A leucine on a short helix of the target lies at the heart of this site, with both interface helices of the starting binder leaning against it. Tryptophans lie to one side, and strands and a glycine-rich turn to the other. The target is a 4'-phosphopantetheinyl transferase domain-containing protein from Pseudonocardiaceae, and we approach it with a helical minibinder of 93 residues.

Target sequence: MFTRTRIVRVAAGIWVATGPLPRGMRESAAAWRLLRRLLRVVVPSAAADDVVTHPGGKPYLRGHRELGISVSHDRGAVAACVGVDRAVGVDVQVPDGSLERAWAWTVREALVKTTGEGLAGRPWDIDVPPGRGSGTWRSCHWVSLRGRSSIPVSYAYRKEAR

Starting binder: MSKSQERYLEKLEKVQEQFDEVFEELRREAGMDKEDEKEVFEFREAIHKAAKKIMRNPYSEKELEKLVKNVIKEFAKLKKKLFKRAKERKRRR

Folding the sequences together gives this model.
């Protein structure tokens, strides 16, 4: 389980934050709070901006449409991701059984969040080789934070800038 | 993955599609406030969690049916709730 908040620049223009669920806070509230904390570091003017959804449910910032955003939470773990001029997705999964299946699912979810397709992207059909730390799928790159996160966390981003 | 698992995952894909259409219509026609947006986002996440459960567990046909029926039931509740709130906001303007 995460014990403290961490913010990491994982690639040029892409940051991932992870952290625990604060006592008494709902997971969703904690995930959005973490995103706003990340935004205060990366683009302070965006940190209080309204979150709106695209058709199909992908969130964006009303006044900063150039910023890709994504949040995730699972059983007391939260994650957030920001991409400058990049569509991004992030997913966190506390293992319930196989650790490798949890890693693979974080990749599948991060990818379909990046595209905004959700289940239309058929995450169950996305091939994620066991133990692989990075890869490509369609127009997206994905990276698993193996060795950097004790709980499975993966992010993805669209290959070309928005 | 079994044929049953695939069939029920496809049902969830359809539920997500209908969900996205309904709430995009609500947003366009009546608007959604911050609390509405939060609830919609979280339910979409719950649909994905159901798909994850189907992928990771050896559920029987009966259990798969119950899981998907519960998702559909909760969708209907959320729809009714948010459309009612939207009507109330409109009257107060």
């Amino acid at each position: 389980m995460f014990t403290r908040t961490r913010i990491v620049r994982v690639a040029a223009g892409i940051w991932v934050a992870t952290g625990p669920l604060p006592r008494g806070m709902r997971e969703s509230a904690a995930a959005w709070r973490l995103l706003r904390r990340l935004l205060r570091v990366v683009v302070p003017s965006a940190a209080a901006d309204d979150v709106v959804t695209h058709p199909g449910g992908k969130p964006y910032l009303r006044g900063h449409r150039e910023l890709g955003i994504s949040v995730s939470h699972d059983r007391g773990a939260v994650a957030a991701c920001v991409g400058v001029d990049r569509a991004v997705g992030v997913d966190v999964q506390v293992p319930d059984g196989s650790l490798e299946r949890a890693w693979a699912w974080t990749v599948r979810e991060a990818l379909v969040k990046t595209t905004g397709e959700g289940l239309a992207g058929r995450p169950w059909d996305i091939d994620v080789p066991p133990g692989r730390g990075s890869g490509t799928w369609r127009s997206c790159h994905w990276v698993s934070l193996r060795g950097r996160s004790s709980i499975p966390v993966s992010y993805a981003y669209r290959k070309e800038a928005r | 993955m079994s044929k049953s698992q695939e069939r029920y995952l496809e049902k969830l894909e359809k539920v997500q599609e209908q969900f996205d259409e309904v709430f995009e219509e609500l947003r366009r026609e009546a608007g959604m406030d911050k609390e509405d947006e939060k609830e919609v986002f979280e339910f979409r996440e719950a649909i994905h969690k159901a798909a994850k459960k189907i992928m990771r567990n050896p559920y029987s046909e009966k259990e798969l049916e119950k899981l998907v029926k519960n998702v559909i039931k909760e969708f209907a509740k959320l729809k009714k709730k948010l459309f009612k709130r939207a009507k109330e906001r409109k009257r107060r303007r």

Every structure and binding change you will hear about comes from a computational model, not from measurement. Substitutions are always in the binder, and we compare each variant with the parent, meaning the best design so far.

## Variant 1: E13Q

We begin in helix 1, where E13 packs on target L119 and A120 and forms a salt bridge with target R122. In the presence of E13Q, predicted binding appears unaffected. Glutamine keeps the packing and gives up the bridge, suggesting that this charge contributes little. The parent stays.

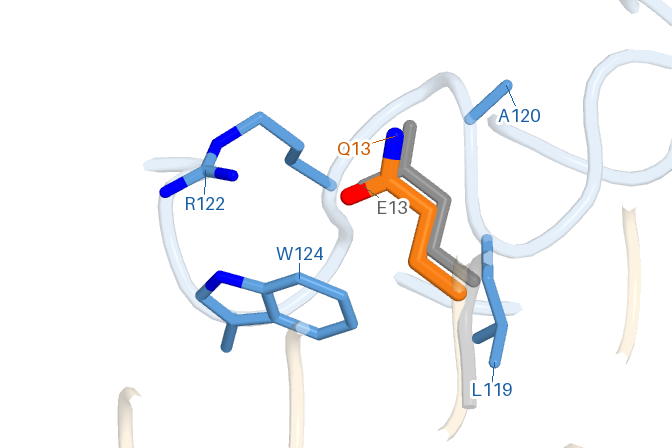
E13Q near target L119, A120, R122 and W124, with the old side chain gray, the new one orange and target residues blue. Each close-up shows one of several predicted models, with close polar atoms joined by dashes; a bond that most other predictions lack is treated as absent in the text.

## Variant 2: L12F/K52E

L12 only grazes target L119, while K52, in helix 2, pairs with target D74, hydrogen-bonds to Q93 and packs on W105. The model's verdict on L12F/K52E is detrimental, so we drop it. F12 remains marginal. E52 loses the salt bridge, and binder E45 now sits near the like-charged target D91. Adding negative charge beside acidic residues is the likelier problem, though neither substitution is tested alone.

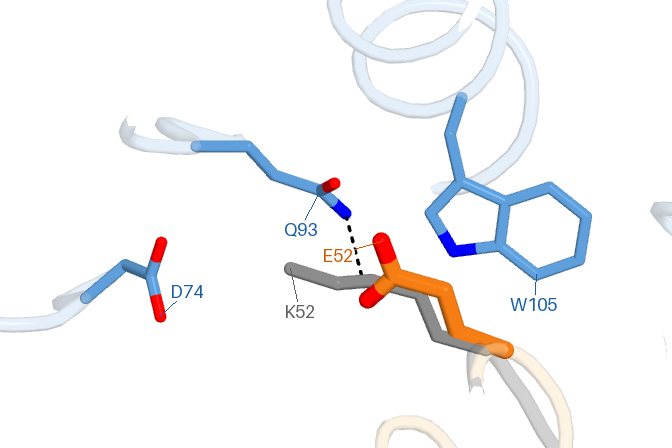
K52E with target D74, Q93 and W105.

## Variant 3: L9I/A51I

L9 rests on target W124, and A51 on target L119. With L9I/A51I, the binder is predicted to bind far less readily, and we keep the parent. No reliable pose emerges, so contacts cannot tell us why. Isoleucine branches close to the backbone and may fit either spot poorly, especially in place of a small alanine.

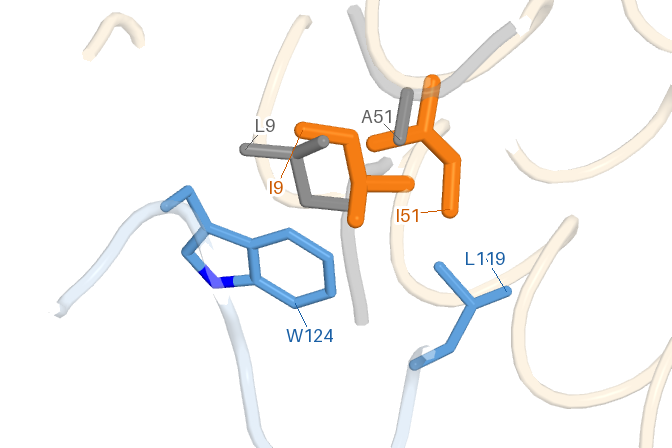
L9I/A51I with target L119 and W124.

## Variant 4: E24K/E42H

E24 packs on target P55, while E42 packs on target S28 and hydrogen-bonds to H73. Under E24K/E42H, modelled binding appears diminished, and the parent stands. K24 finds no lasting partner, H42 just brushes S28, and binder K52 loses its bonds to target D74 and Q93. Binder E45 picks up H73, apparently too little to offset these scattered losses.

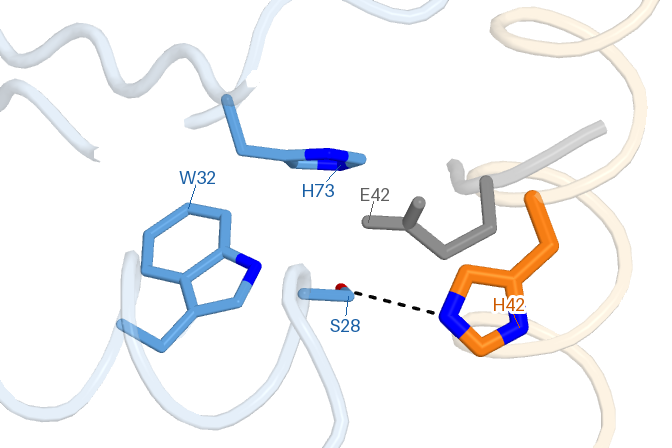
E42H with target S28, W32 and H73.

## Variant 5: M55K

M55, in helix 2, lies against both target tryptophans W105 and W124. The computed verdict on M55K is strongly detrimental, and we discard it. Lysine still touches both rings, so lost contacts are not the explanation. It probably pays for bringing a charged tip into a greasy patch that neutral methionine suits.

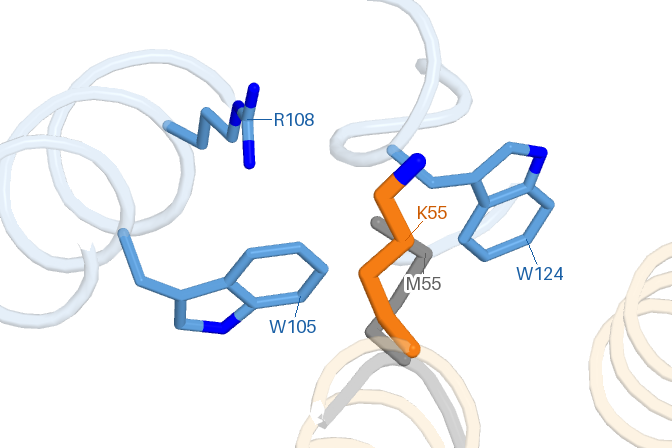
M55K with target W105, R108 and W124.

## Variant 6: Q16R/R27S

Q16 hydrogen-bonds to the backbone of target E117 and L119 and packs on G118 and L119, while R27 hydrogen-bonds to target T53. Carrying Q16R/R27S, the binder is expected to bind much less readily, so the parent remains. The model cannot settle on a pose. Arginine may be too bulky against that backbone, and serine too short to reach T53, but we cannot separate the two.

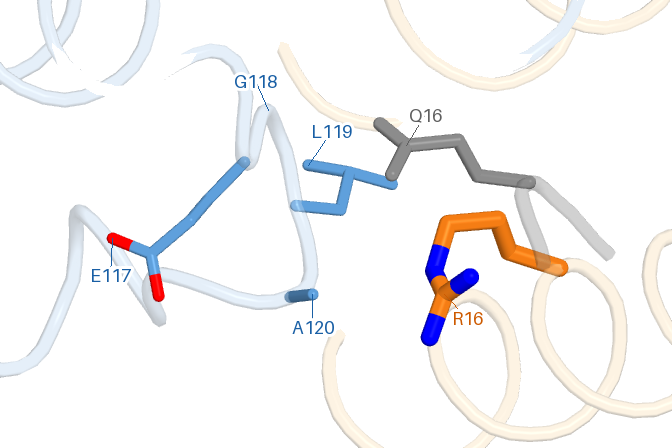
Q16R with target E117, G118, L119 and A120.

## Variant 7: E13I

We return to E13, with its packing on target L119 and A120 and its bridge to R122. In the presence of E13I, predicted binding appears enhanced, and this becomes the parent. I13 packs on target L119 and W124. Since glutamine also removes the charge and gains nothing, the benefit probably comes from hydrophobic packing.

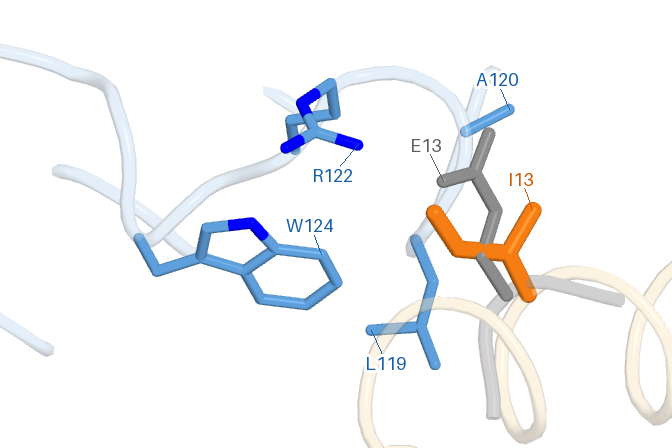
E13I with target L119, A120, R122 and W124.

## Variant 8: E6D

E6, early in helix 1, forms another salt bridge with target R122. The model judges E6D inconsequential, and we keep E6. Aspartate still makes the bridge, presumably because the flexible arginine can accommodate a shorter acid.

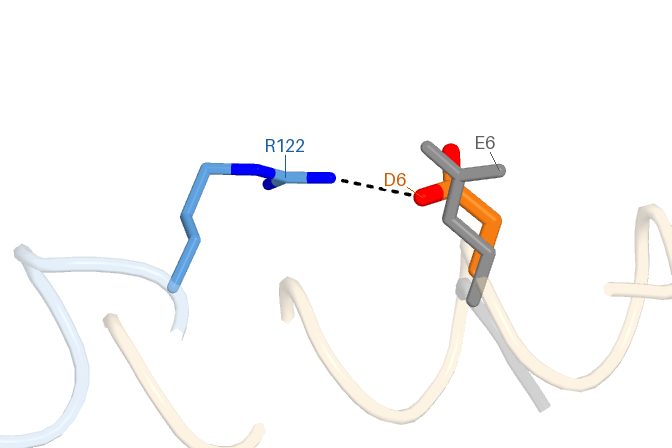
E6D with target R122.

## Variant 9: E37P/R44L

In helix 2, E37 now only skims target T53, while R44 hydrogen-bonds to the backbone of target G56 and packs on G57. With E37P/R44L, the binder is predicted to bind as before, so the parent is unchanged. P37 stays peripheral, and L44 keeps only the packing. Elsewhere, binder D33 gains a salt bridge with target R62 as binder K34 loses one with target D50. Gains and losses may simply cancel.

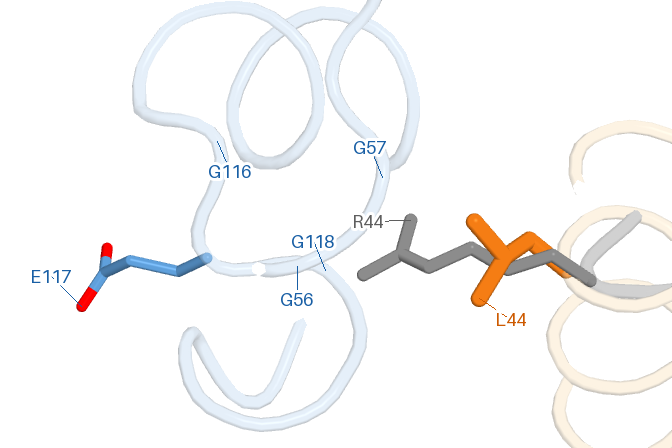
R44L with target G56, G57, E117 and G118.

## Variant 10: E6Q/L12G/D20E/E42N

E6 pairs with target R122, L12 grazes target L119, D20 packs on target G56, and E42 hydrogen-bonds to target S28 and H73. Under E6Q/L12G/D20E/E42N, computed binding appears sharply diminished, and we set it aside. None of the new residues makes a substantial contact, and binder Q16 loses its backbone hydrogen bonds to the target. Glycine may loosen helix 1 beneath Q16, though any of these substitutions could contribute.

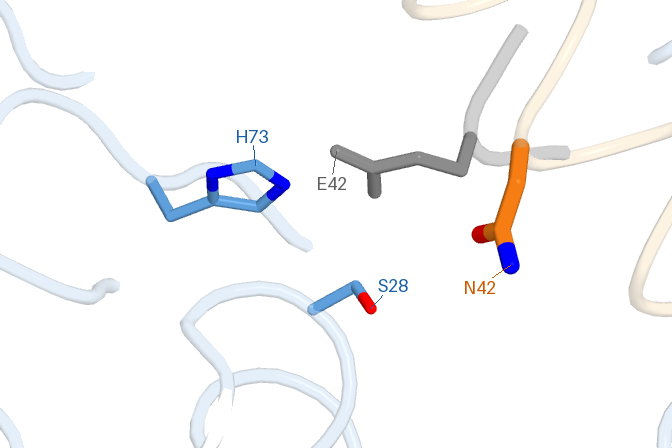
E42N with target S28 and H73.

## Variant 11: E10W/E42S/H48L/K52L

E10 pairs with target R122, and E42 bonds to target S28 and H73. H48 hydrogen-bonds to target E109 while packing on G118 and L119, and K52 bonds to target Q93 beside W105. The predicted verdict on E10W/E42S/H48L/K52L is heavily detrimental, and the parent holds. W10, L48 and L52 still pack against the target, but all those polar links are gone. Hydrophobic bulk seems a poor replacement for them, although no single position can be blamed.

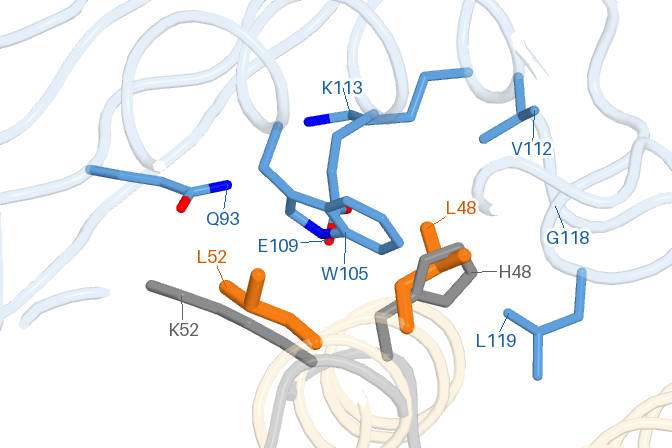
H48L/K52L with target Q93, W105, E109, K113 and L119.

## Variant 12: V40Q/E45H

In helix 2, V40 has no consistent target partner, and E45 only brushes target K113. With V40Q/E45H, the binder is expected to bind more readily, and we adopt both. Q40 hydrogen-bonds to target T53, and H45 packs on target H73 and bonds to its backbone, while binder E42 trades H73 for a salt bridge with target R26. Putting idle positions to work plausibly explains the gain, which belongs to the pair.

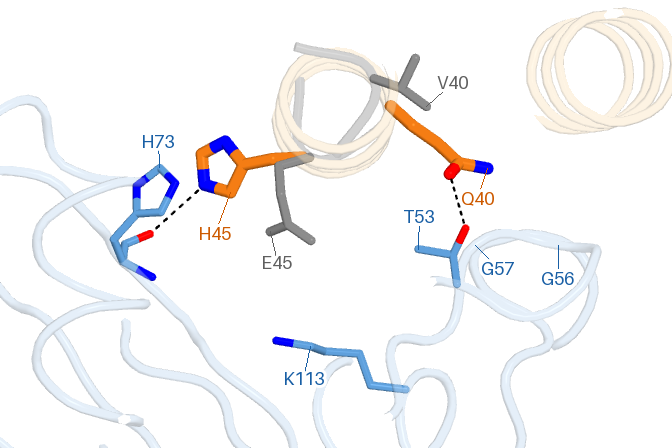
V40Q/E45H with target T53, G57, H73 and K113.

## Variant 13: R93Q

R93, the binder's last residue, makes no lasting contact with the target. In the presence of R93Q, modelled binding appears unaffected, and we retain arginine. The glutamine is equally detached. Binder H45 loses its backbone bond to target H73, hinting that this bond is dispensable.

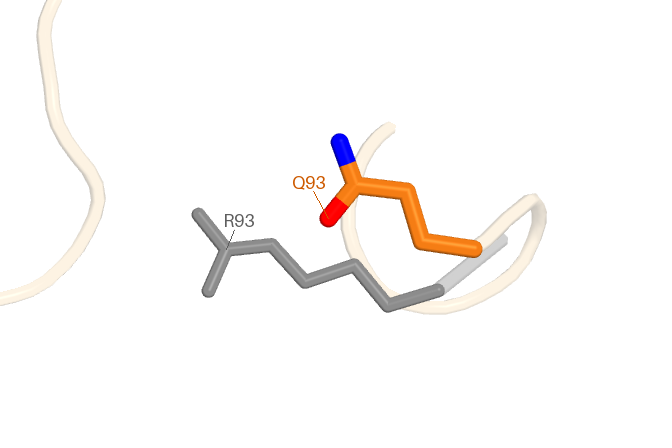
R93Q, with no target residue near enough to draw.

## Variant 14: R7K/E37Q

R7 has no regular partner on the target, while E37 in this parent packs on target V52 and hydrogen-bonds to T53. The model judges R7K/E37Q beneficial, making it our parent. K7 stays out of contact, but Q37 bonds to the backbone of both V52 and T53. An amide can donate as well as accept hydrogen bonds, which suits a strand edge, so Q37 is the likelier contributor, though it is not isolated.

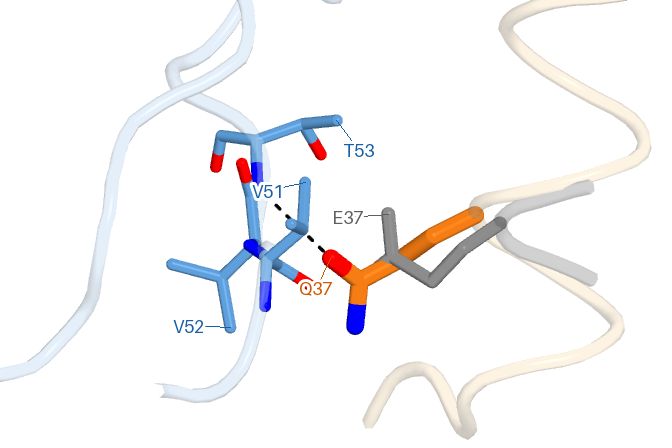
E37Q with target V51, V52 and T53.

## Variant 15: R27E/F41E

R27 hydrogen-bonds to target T53, and F41 packs among target W32, T53 and P59. Carrying R27E/F41E, the binder is predicted to bind much as before, and we keep the parent. E27 merely grazes target P55, while E41 packs on W32 and hydrogen-bonds to it. Binder Q40 and R44 now bond to the backbone of P55. This region seems able to rearrange and compensate.

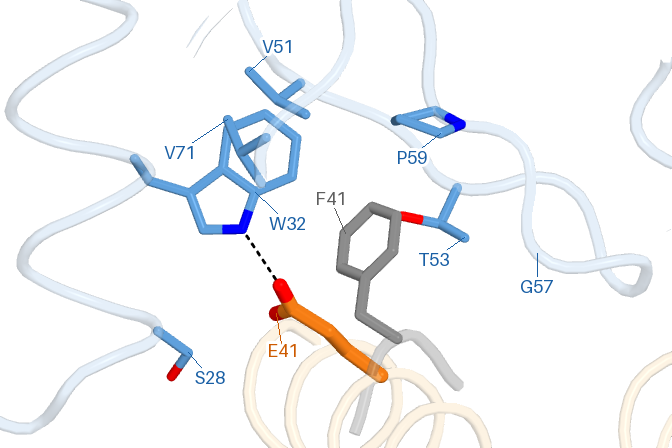
F41E with target W32, T53 and P59.

## Variant 16: Q16E/K38N/Q40M/I47L

Q16 grips the backbone of target E117 and L119, K38 sits near the like-charged target R26, Q40 bonds to target T53, and I47 packs on target L119. Under Q16E/K38N/Q40M/I47L, computed binding appears unchanged, so the parent stays. E16 keeps only the L119 bond, M40 loses contact, and L47 packs as before. N38 removes a likely repulsion, perhaps balancing the lost bonds.

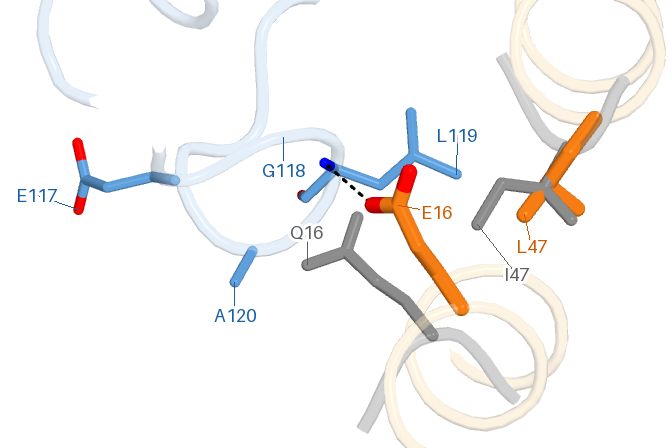
Q16E/I47L with target E117, G118, L119 and A120.

## Variant 17: F23M/F41M/I47L/R92A

F23 and R92 have no persistent target contacts, F41 packs on target W32, T53 and P59, and I47 on target L119. The predicted verdict on F23M/F41M/I47L/R92A is beneficial, and we carry all four forward. M41 keeps the same partners, L47 only skims L119, and M23 and A92 remain detached. Binder R56 gains packing on target R101. Flexible methionine may fit position 41 better, but the contacts do not really explain this gain.

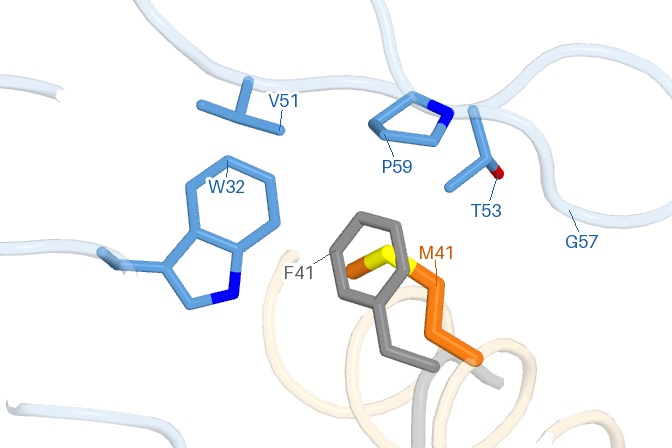
F41M with target W32, T53 and P59.

## Variant 18: S2T/D20N

S2, in the binder's opening loop, has no steady partner, and D20 now just brushes target G56. With S2T/D20N, the binder is expected to bind as before, and the parent stands. Both replacements are just as peripheral, which probably explains the indifference.

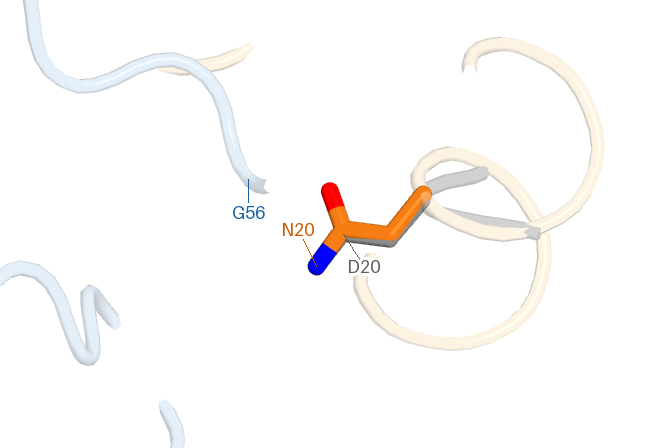
D20N with target G56.

The best design overall is therefore variant 17, combining E13I, V40Q/E45H, R7K/E37Q and F23M/F41M/I47L/R92A. Its modelled interface is confident, and it is predicted to bind far better than the starting design.

Final binder: MSKSQEKYLEKLIKVQEQFDEVMEELRREAGMDKEDQKEQMEFRHALHKAAKKIMRNPYSEKELEKLVKNVIKEFAKLKKKLFKRAKERKRAR

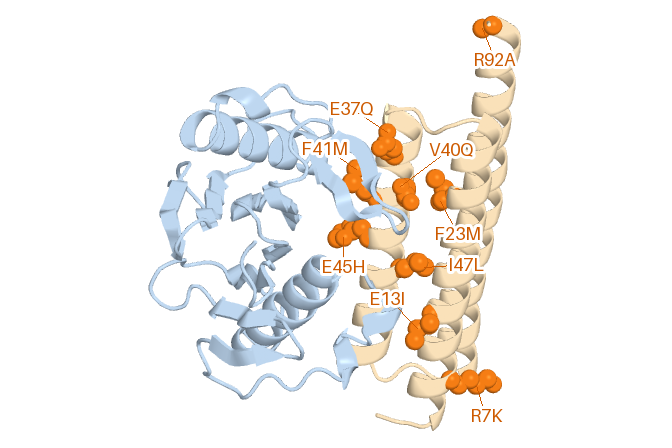
The whole final complex, with the target pale blue, the binder pale orange and side chains that differ from the start as orange spheres.

So what does this target want? The predictions favor hydrophobic cover over target L119, W124 and W105, supplied by binder L9, I13, A51 and M55. Single substitutions give our clearest lessons: isoleucine beats glutamate or glutamine at 13, and lysine is to be avoided at 55. Introducing isoleucine at both 9 and 51 also fares very badly.

Around that patch, the predictions favor hydrogen-bonding side chains: binder Q16 on the backbone of target E117 and L119, H48 on target E109, K52 on target Q93, and Q37 and Q40 along the strand carrying target T53. Binder E10 supplies an acid for target R122, and M41 covers target W32 and P59, though that position seems adaptable.

The remaining cautions come from combined substitutions, so hold them loosely. The predictions favor keeping E42, and avoiding glycine at 12, arginine at 16, glutamate at 52, and wholesale replacement of polar contacts with hydrophobic ones.